# Mutating a minibinder against a DUF4180 domain protein

Target, a DUF4180 domain-containing protein from Rhizobiaceae: MTNTMEIAGTNVLVLAVDGPPIATEADGNDVISEAFSTEAQLIAIPVERLGPDFLRLETRLAGTVFQKFVNYHLRCAIVGDIAPLLENSKALTDFVRETNKGRSIWFLASLDDLRAKLTRMSA

Starting minibinder, 76 residues: DREREFLEFLEEQRRDFEEIFARFIRRFRARRRAAGSDTSAEEEEEEEREAAEKFRRRFRRIFILYYREFFFSRNQ

Computed backbone of the complex, before any changes:
């Protein structure tokens, strides 16, 4: 079940762990549609919801979807343990590290980590 | 040619928005059917219209922000 919650003054759409995979650009559009209808400013996506190709960098899927979120003034946190994915890809490890330096898209271990991050940014 | 690139960006965002809005409407209608409607056809139409206007209003606000960001840019 997908729910919105307020985290450190931000209305966050938290996608359910069980649900259809985000596997295409069109799936990203569905997420944007839901964020608009729930008045969310940030989308928390559990790692389990990512389709198997989402973080394959040669598909350009992640970059395309994240840029669209940014264009719609939505921030995004990918939440969960991605260590297994990183073990098999230096390029993905570099991508995650660089993406986390920004102010819009983050890979975080938990919603508690998201709260901490948003609290620091608002201070 | 910064103005031309900006107008192309706006056109692209407008096209994207129309697709995203269409998905919202289809999902809105599907959720209504699954929930089993106890409401009249007129009430259903009004609820959809209100939801659609709320959705479009948010995009209009974002569109305005694109203009503000462009005009306040110091890149010229």
């Amino acid at each position: 079940m997908t729910n919105t919650m307020e985290i450190a003054g931000t209305n966050v759409l938290v996608l359910a762990v069980d649900g259809p995979p985000i596997a295409t650009e069109a799936d990203g559009n569905d997420v944007i549609s839901e964020a608009f209808s729930t008045e969310a400013q940030l989308i928390a996506i559990p790692v389990e919801r990512l389709g198997p190709d989402f973080l394959r960098l040669e598909t350009r899927l992640a970059g395309t979807v994240f840029q669209k979120f940014v264009n719609y003034h939505l921030r995004c946190a990918i939440v969960g343990d991605i260590a297994p994915l990183l073990e098999n890809s230096k390029a993905l490890t570099d991508f995650v590290r660089e993406t986390n330096k920004g102010r819009s898209i983050w890979f975080l271990a938990s919603l508690d980590d998201l709260r901490a991050k948003l609290t620091r940014m608002s201070a | 040619d910064r103005e031309r690139e900006f107008l192309e960006f706006l056109e692209e965002q407008r096209r994207d928005f129309e697709e995203i809005f269409a998905r919202f409407i289809r999902r809105f209608r599907a959720r209504r059917r699954a929930a089993g409607s106890d409401t009249s056809a007129e009430e259903e139409e009004e609820e959809e219209r209100e939801a659609a206007e709320k959705f479009r209003r948010r995009f209009r606000r974002i569109f305005i922000l694109y203009y503000r960001e462009f005009f306040f840019s110091r890149n010229q």

The site comprised two helical stretches of the target, N29 to T38 and K68 to Y72, with the loop residues E39, A40, H73 and L74. The binder met it with helix 1 (contacts from F9 to R27) and helix 2 (K54 to E69). All structures and outcomes were computed, and none was measured. Each round mutated the best design so far, termed the parent, and was compared with it.

## Round 1: R23M/E69A

R23M/E69A ranked lower and was discarded. Methionine on helix 1 still lay against target A26 and N29 but could not keep arginine's salt bridge to target D30, although binder R27 formed one. On helix 2, alanine lost the hydrogen bond to target H73. Either polar loss may have mattered.

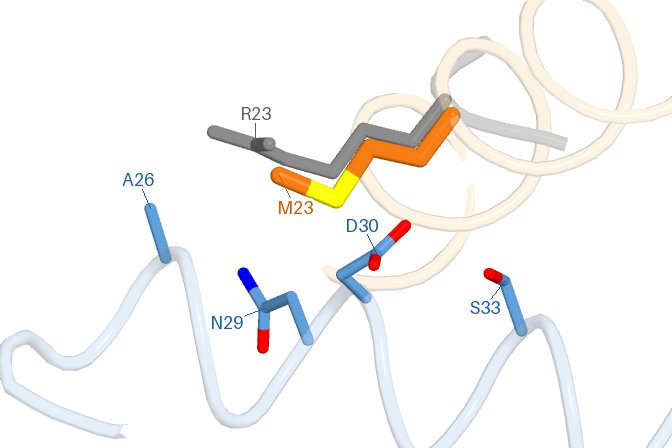
R23M near target A26, N29, D30 and S33, with the old side chain gray, the new one orange and target residues blue. Throughout, dashed lines are the polar contacts of just the one model drawn; the text follows the consensus of the predictions, so the two can differ.

## Round 2: R58M/I62V

With R58M/I62V the modelled interface improved, giving a new parent. On helix 2, methionine traded arginine's hydrogen bonds to the backbone of target A35 and A40 for contact with E39, while staying against F36. The smaller valine retained target Y72 and H73 but left F36. Compact nonpolar packing may suit this aromatic patch, though binder R27 also gained a salt bridge to target D30.

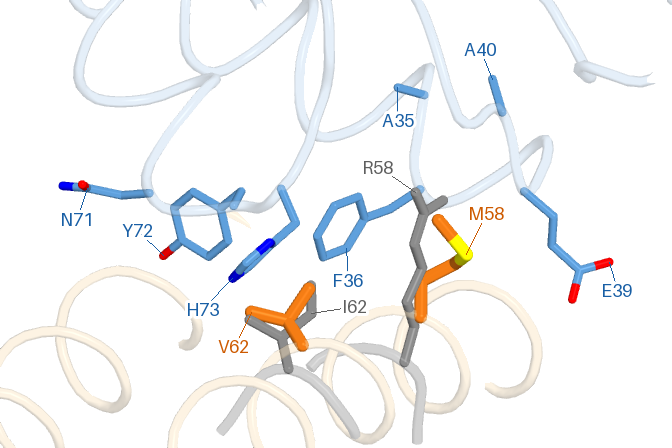
R58M/I62V among target A35, F36, E39, A40, N71, Y72 and H73.

## Round 3: F24W/F55M

F24W/F55M was predicted to bind better and was carried forward. Tryptophan on helix 1 covered target S33 and S37, as phenylalanine had. Methionine on helix 2 added target S37 to its contacts with S33 and F36, and binder F17 settled against target Y72. A flexible side chain may fit here more closely than a ring, but neither mutation was tested alone.

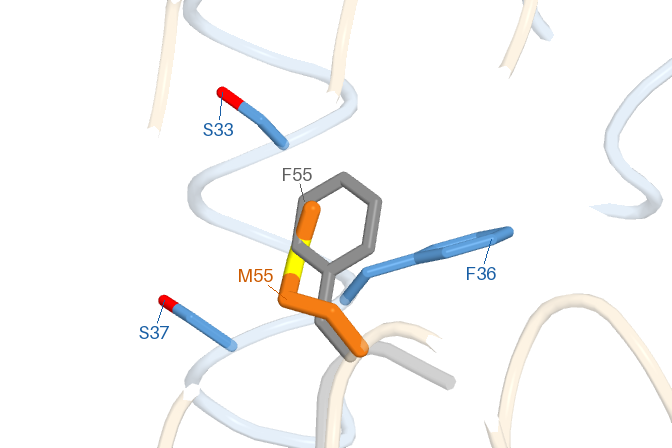
F55M beside target S33, F36 and S37.

## Round 4: F9Y/W24F/E69Y

F9Y/W24F/E69Y ranked far lower. No reliable binding mode emerged. In the parent, F9 touched target N71 and E69 hydrogen-bonded to target H73. Because earlier designs had accommodated F24, the two tyrosines were the likelier culprits.

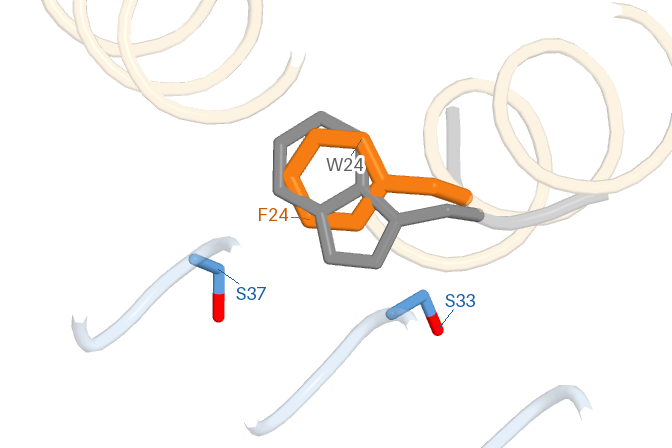
W24F overlaid on the parent's pose, near target S33 and S37.

## Round 5: L65R/Y66D

Computed binding fell sharply with L65R/Y66D. On helix 2, arginine abandoned leucine's contact with target H73. Aspartate only grazed H73, losing tyrosine's packing and backbone hydrogen bond at target N71. The binder shifted, bringing its D16 near the like-charged target E25, a probable repulsion.

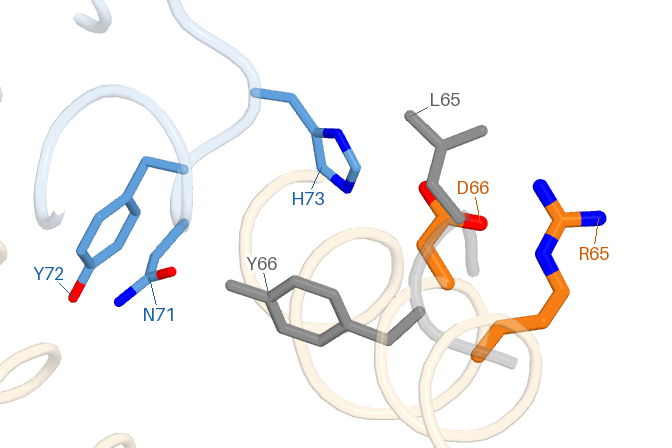
L65R/Y66D beside target N71, Y72 and H73.

## Round 6: D16V/R57K

D16V/R57K was predicted to diminish binding greatly. D16, on helix 1, had formed a salt bridge with target K68 and a hydrogen bond with Y72, whereas valine merely rested against Y72. K57 gained a salt bridge to target E39, which apparently did not compensate.

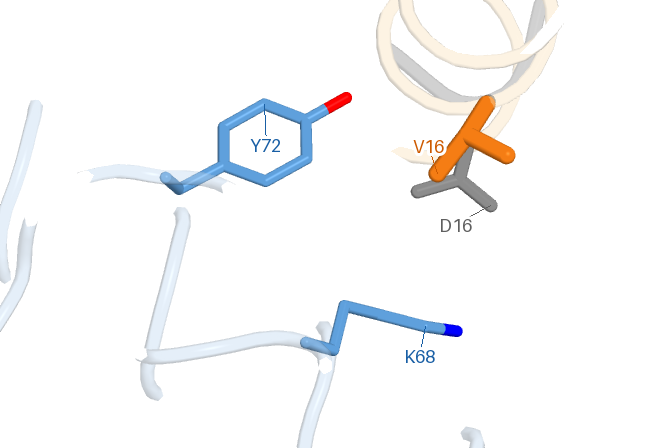
D16V beside target K68 and Y72.

## Round 7: D16E/R27S/L65H

The modelled interface deteriorated markedly with D16E/R27S/L65H. The longer glutamate kept the salt bridge to target K68 but not the hydrogen bond to Y72, and serine lost arginine's pairing with target D30. Histidine still touched target H73, but binder E69 no longer bonded to it. The decline could have reflected any of these losses.

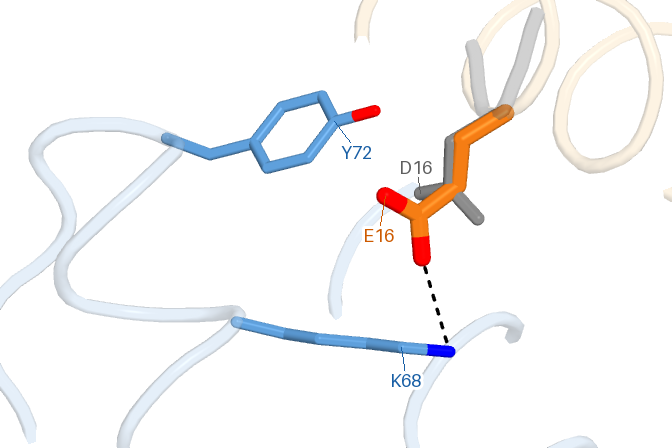
D16E with target K68 and Y72.

## Round 8: I20L/M55E

I20L/M55E was predicted to bind much worse. Its placement on the target was uncertain. I20 had sat among target N29, S33 and Y72, and M55 against S33, F36 and S37. Burying a charge beside F36 was plausibly costly, although leucine's different branching may also have fitted poorly.

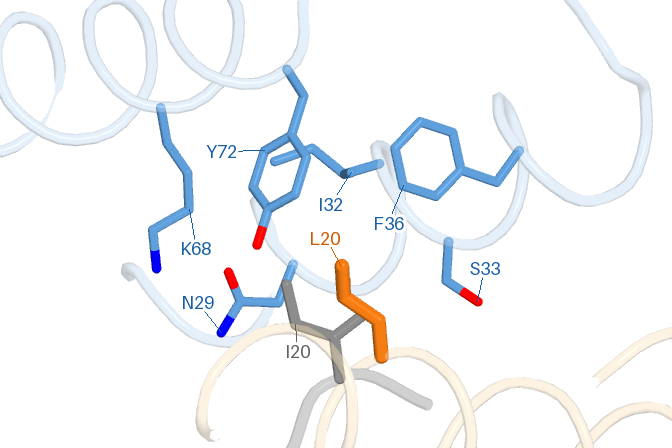
I20L among target N29, I32, S33, F36, K68 and Y72.

## Round 9: K54R/F59A/Y66D

K54R/F59A/Y66D left computed binding about level, and the parent was retained. Arginine added a hydrogen bond to the backbone of target S37, while alanine gave up most of phenylalanine's contact with target F36 and Y72. Aspartate bonded to target H73 in place of binder E69, and binder Q13 took over the bond to target N71. Gains and losses may have cancelled.

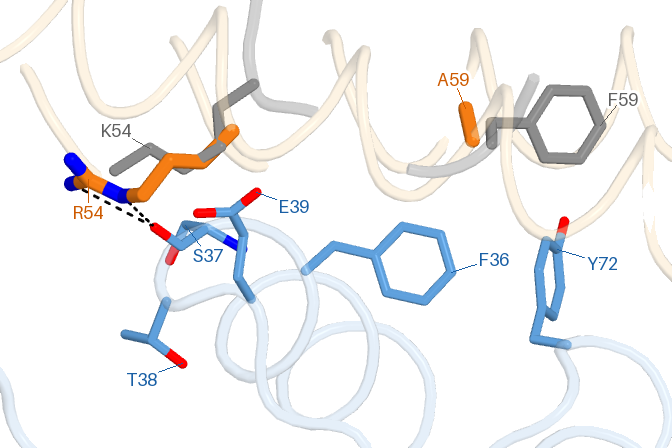
K54R/F59A near target F36, S37, T38, E39 and Y72.

## Round 10: D16Y/M58I/E69H

D16Y/M58I/E69H ranked well below the parent. The model found no convincing pose. The mutations removed the acids that had engaged target K68, Y72 and H73, and put a branched residue where methionine had met F36 and E39. Their effects could not be separated.

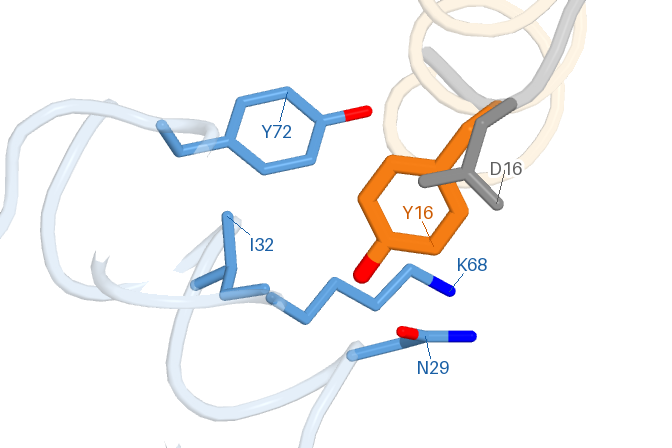
D16Y superimposed on the parent's pose, near target N29, I32, K68 and Y72.

## Round 11: F59Q/V62A

Computed binding went down steeply with F59Q/V62A. No dependable complex was obtained. F59 had contacted target F36 and Y72, and V62 target Y72 and H73. Shrinking both at once may have left too little nonpolar surface against these rings.

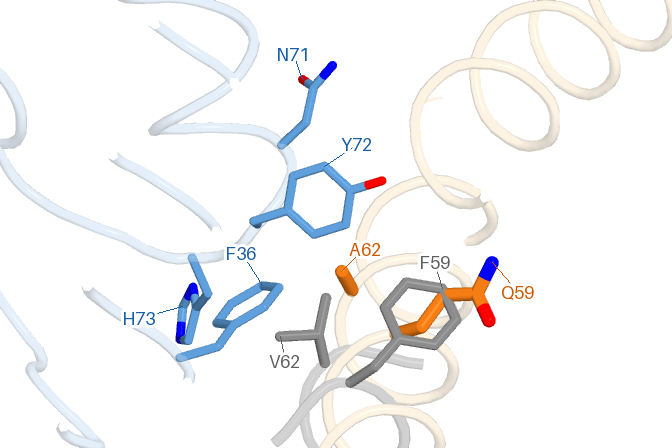
F59Q/V62A beside target F36, N71, Y72 and H73.

## Round 12: D16W/R27H

D16W/R27H was predicted to bind far worse. The binder could not be placed with confidence. Tryptophan cannot form aspartate's salt bridge to target K68, and the short, largely neutral histidine is a poor substitute for arginine opposite target D30. Helix 1 thus probably lost two anchors.

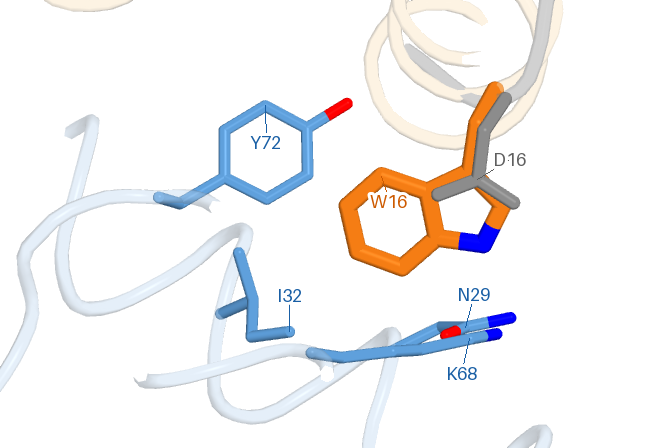
D16W near target N29, I32, K68 and Y72.

## Round 13: R23K/E69R

R23K/E69R made the modelled interface deteriorate severely. Lysine preserved the salt bridge to target D30, but arginine made no lasting contact where glutamate had bonded to target H73. The pose moved, and binder D16 lost its bond to target Y72. The charge reversal seemed the likelier cause.

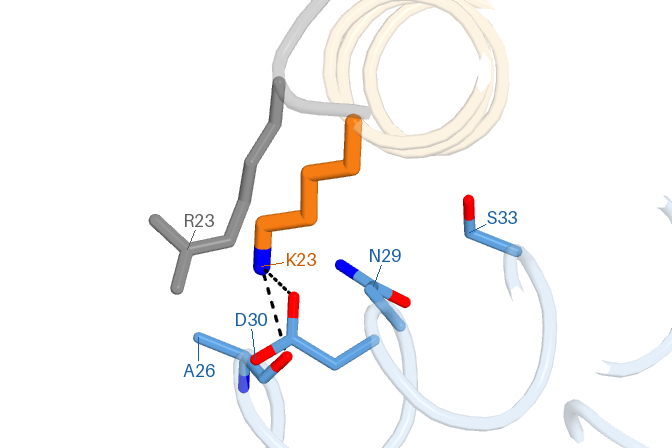
R23K near target A26, N29, D30 and S33.

## Round 14: W24H/F28R/F59Q

W24H/F28R/F59Q was predicted to boost binding and became the parent. Histidine kept contact with target S33 and S37, added E34 and hydrogen-bonded to S33, suggesting that a polar ring suits this polar surface. Position 28 made no stable target contact before or after. Q59 only brushed target F36, but binder V62 now packed against that ring, hinting that V62A had been the liability in round 11.

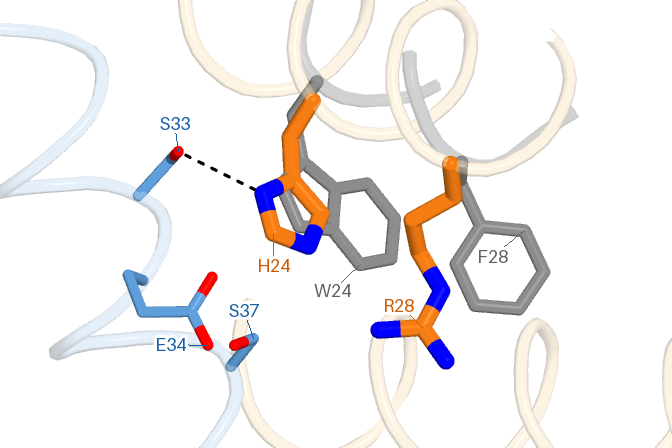
W24H/F28R, shown with target S33, E34 and S37.

## Round 15: L65R/Y66D

On the new parent, L65R/Y66D ranked about the same and was not adopted. Both new side chains touched and hydrogen-bonded to target H73, while binder E69 lost its bond there. Binder Q13 replaced Y66 in bonding to the backbone of target N71. The contrast with round 5 suggested that this pair's effect depended on the surrounding sequence.

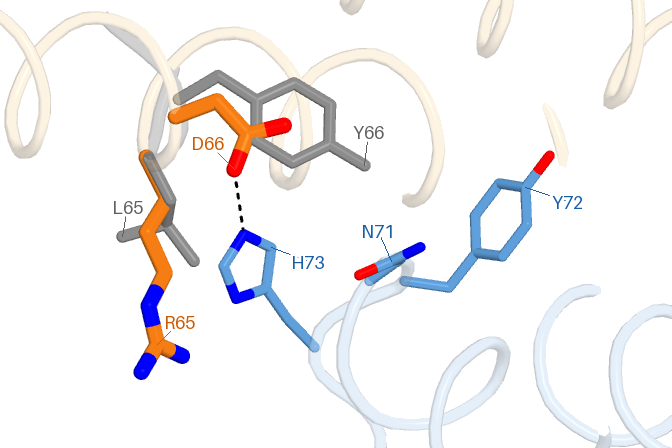
L65R/Y66D with target N71, Y72 and H73.

## Round 16: F63L/L65R

F63L/L65R ranked much lower. Its pose was unreliable. F63 had no steady target contact, and arginine in place of L65, beside target H73, had just been tolerated alongside D66. The contacts did not explain the result, though F63 may support the binder's own fold.

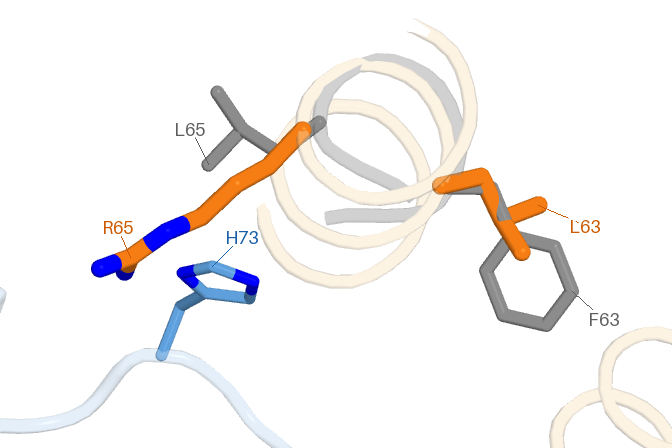
F63L/L65R laid onto the parent's pose, with target H73.

## Round 17: Q13K/K54R

Q13K/K54R was predicted to diminish binding substantially. No credible pose was found. Q13 had lightly touched target N71 and Y72, and K54 had lain against S37 and E39. Since round 9 tolerated R54, suspicion fell on K13, whose charge might be repelled by target K68.

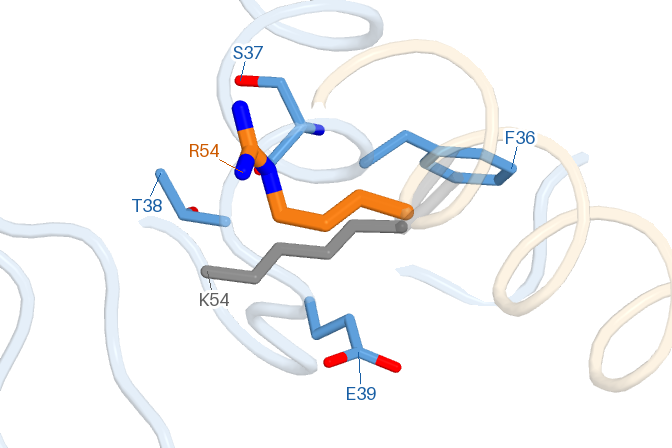
K54R overlaid on the parent's pose, near target F36, S37, T38 and E39.

## The final design

The best design came from round 14 and carried F24H/F28R/F55M/R58M/F59Q/I62V. It ranked far above the start, with a confidently predicted interface.

Final sequence: DREREFLEFLEEQRRDFEEIFARHIRRRRARRRAAGSDTSAEEEEEEEREAAEKMRRMQRRVFILYYREFFFSRNQ

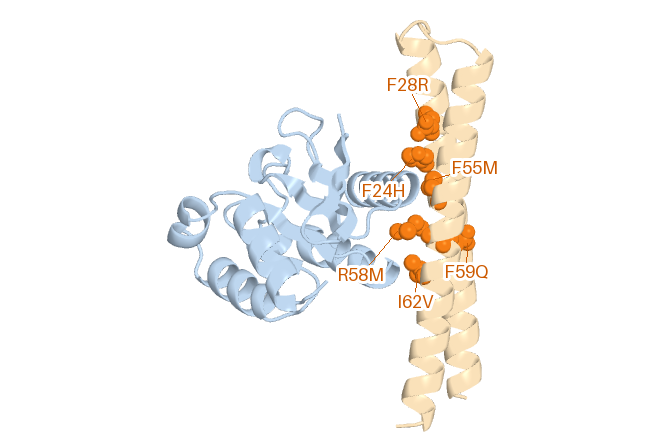
The final complex, with the target pale blue, the binder pale orange and side chains differing from the start as orange spheres.

## What the predictions favor

Because mutations were always combined, these preferences are inferences. The predictions favored a nonpolar centre, with binder F17, I20, M55, M58 and V62 covering target F36, Y72 and their neighbours. Position 59 did not need an aromatic ring, and position 24 accepted a histidine that bonded to target S33.

Around this centre they favored complementary polar groups: binder D16 for target K68 and Y72, R23 and R27 for target D30, and K54, R57 and R61 near target E39. Every well-ranked design offered target H73 a hydrogen-bonding partner, usually binder E69, and the final one also engaged the backbone of target N71 through Y66.

Every variant that replaced binder D16, R27 or E69 ranked lower, so these are best kept. The predictions also cautioned against an acid at binder position 55, alanine at 62, lysine at 13 and replacement of I20 or F63, each seen in only one combination.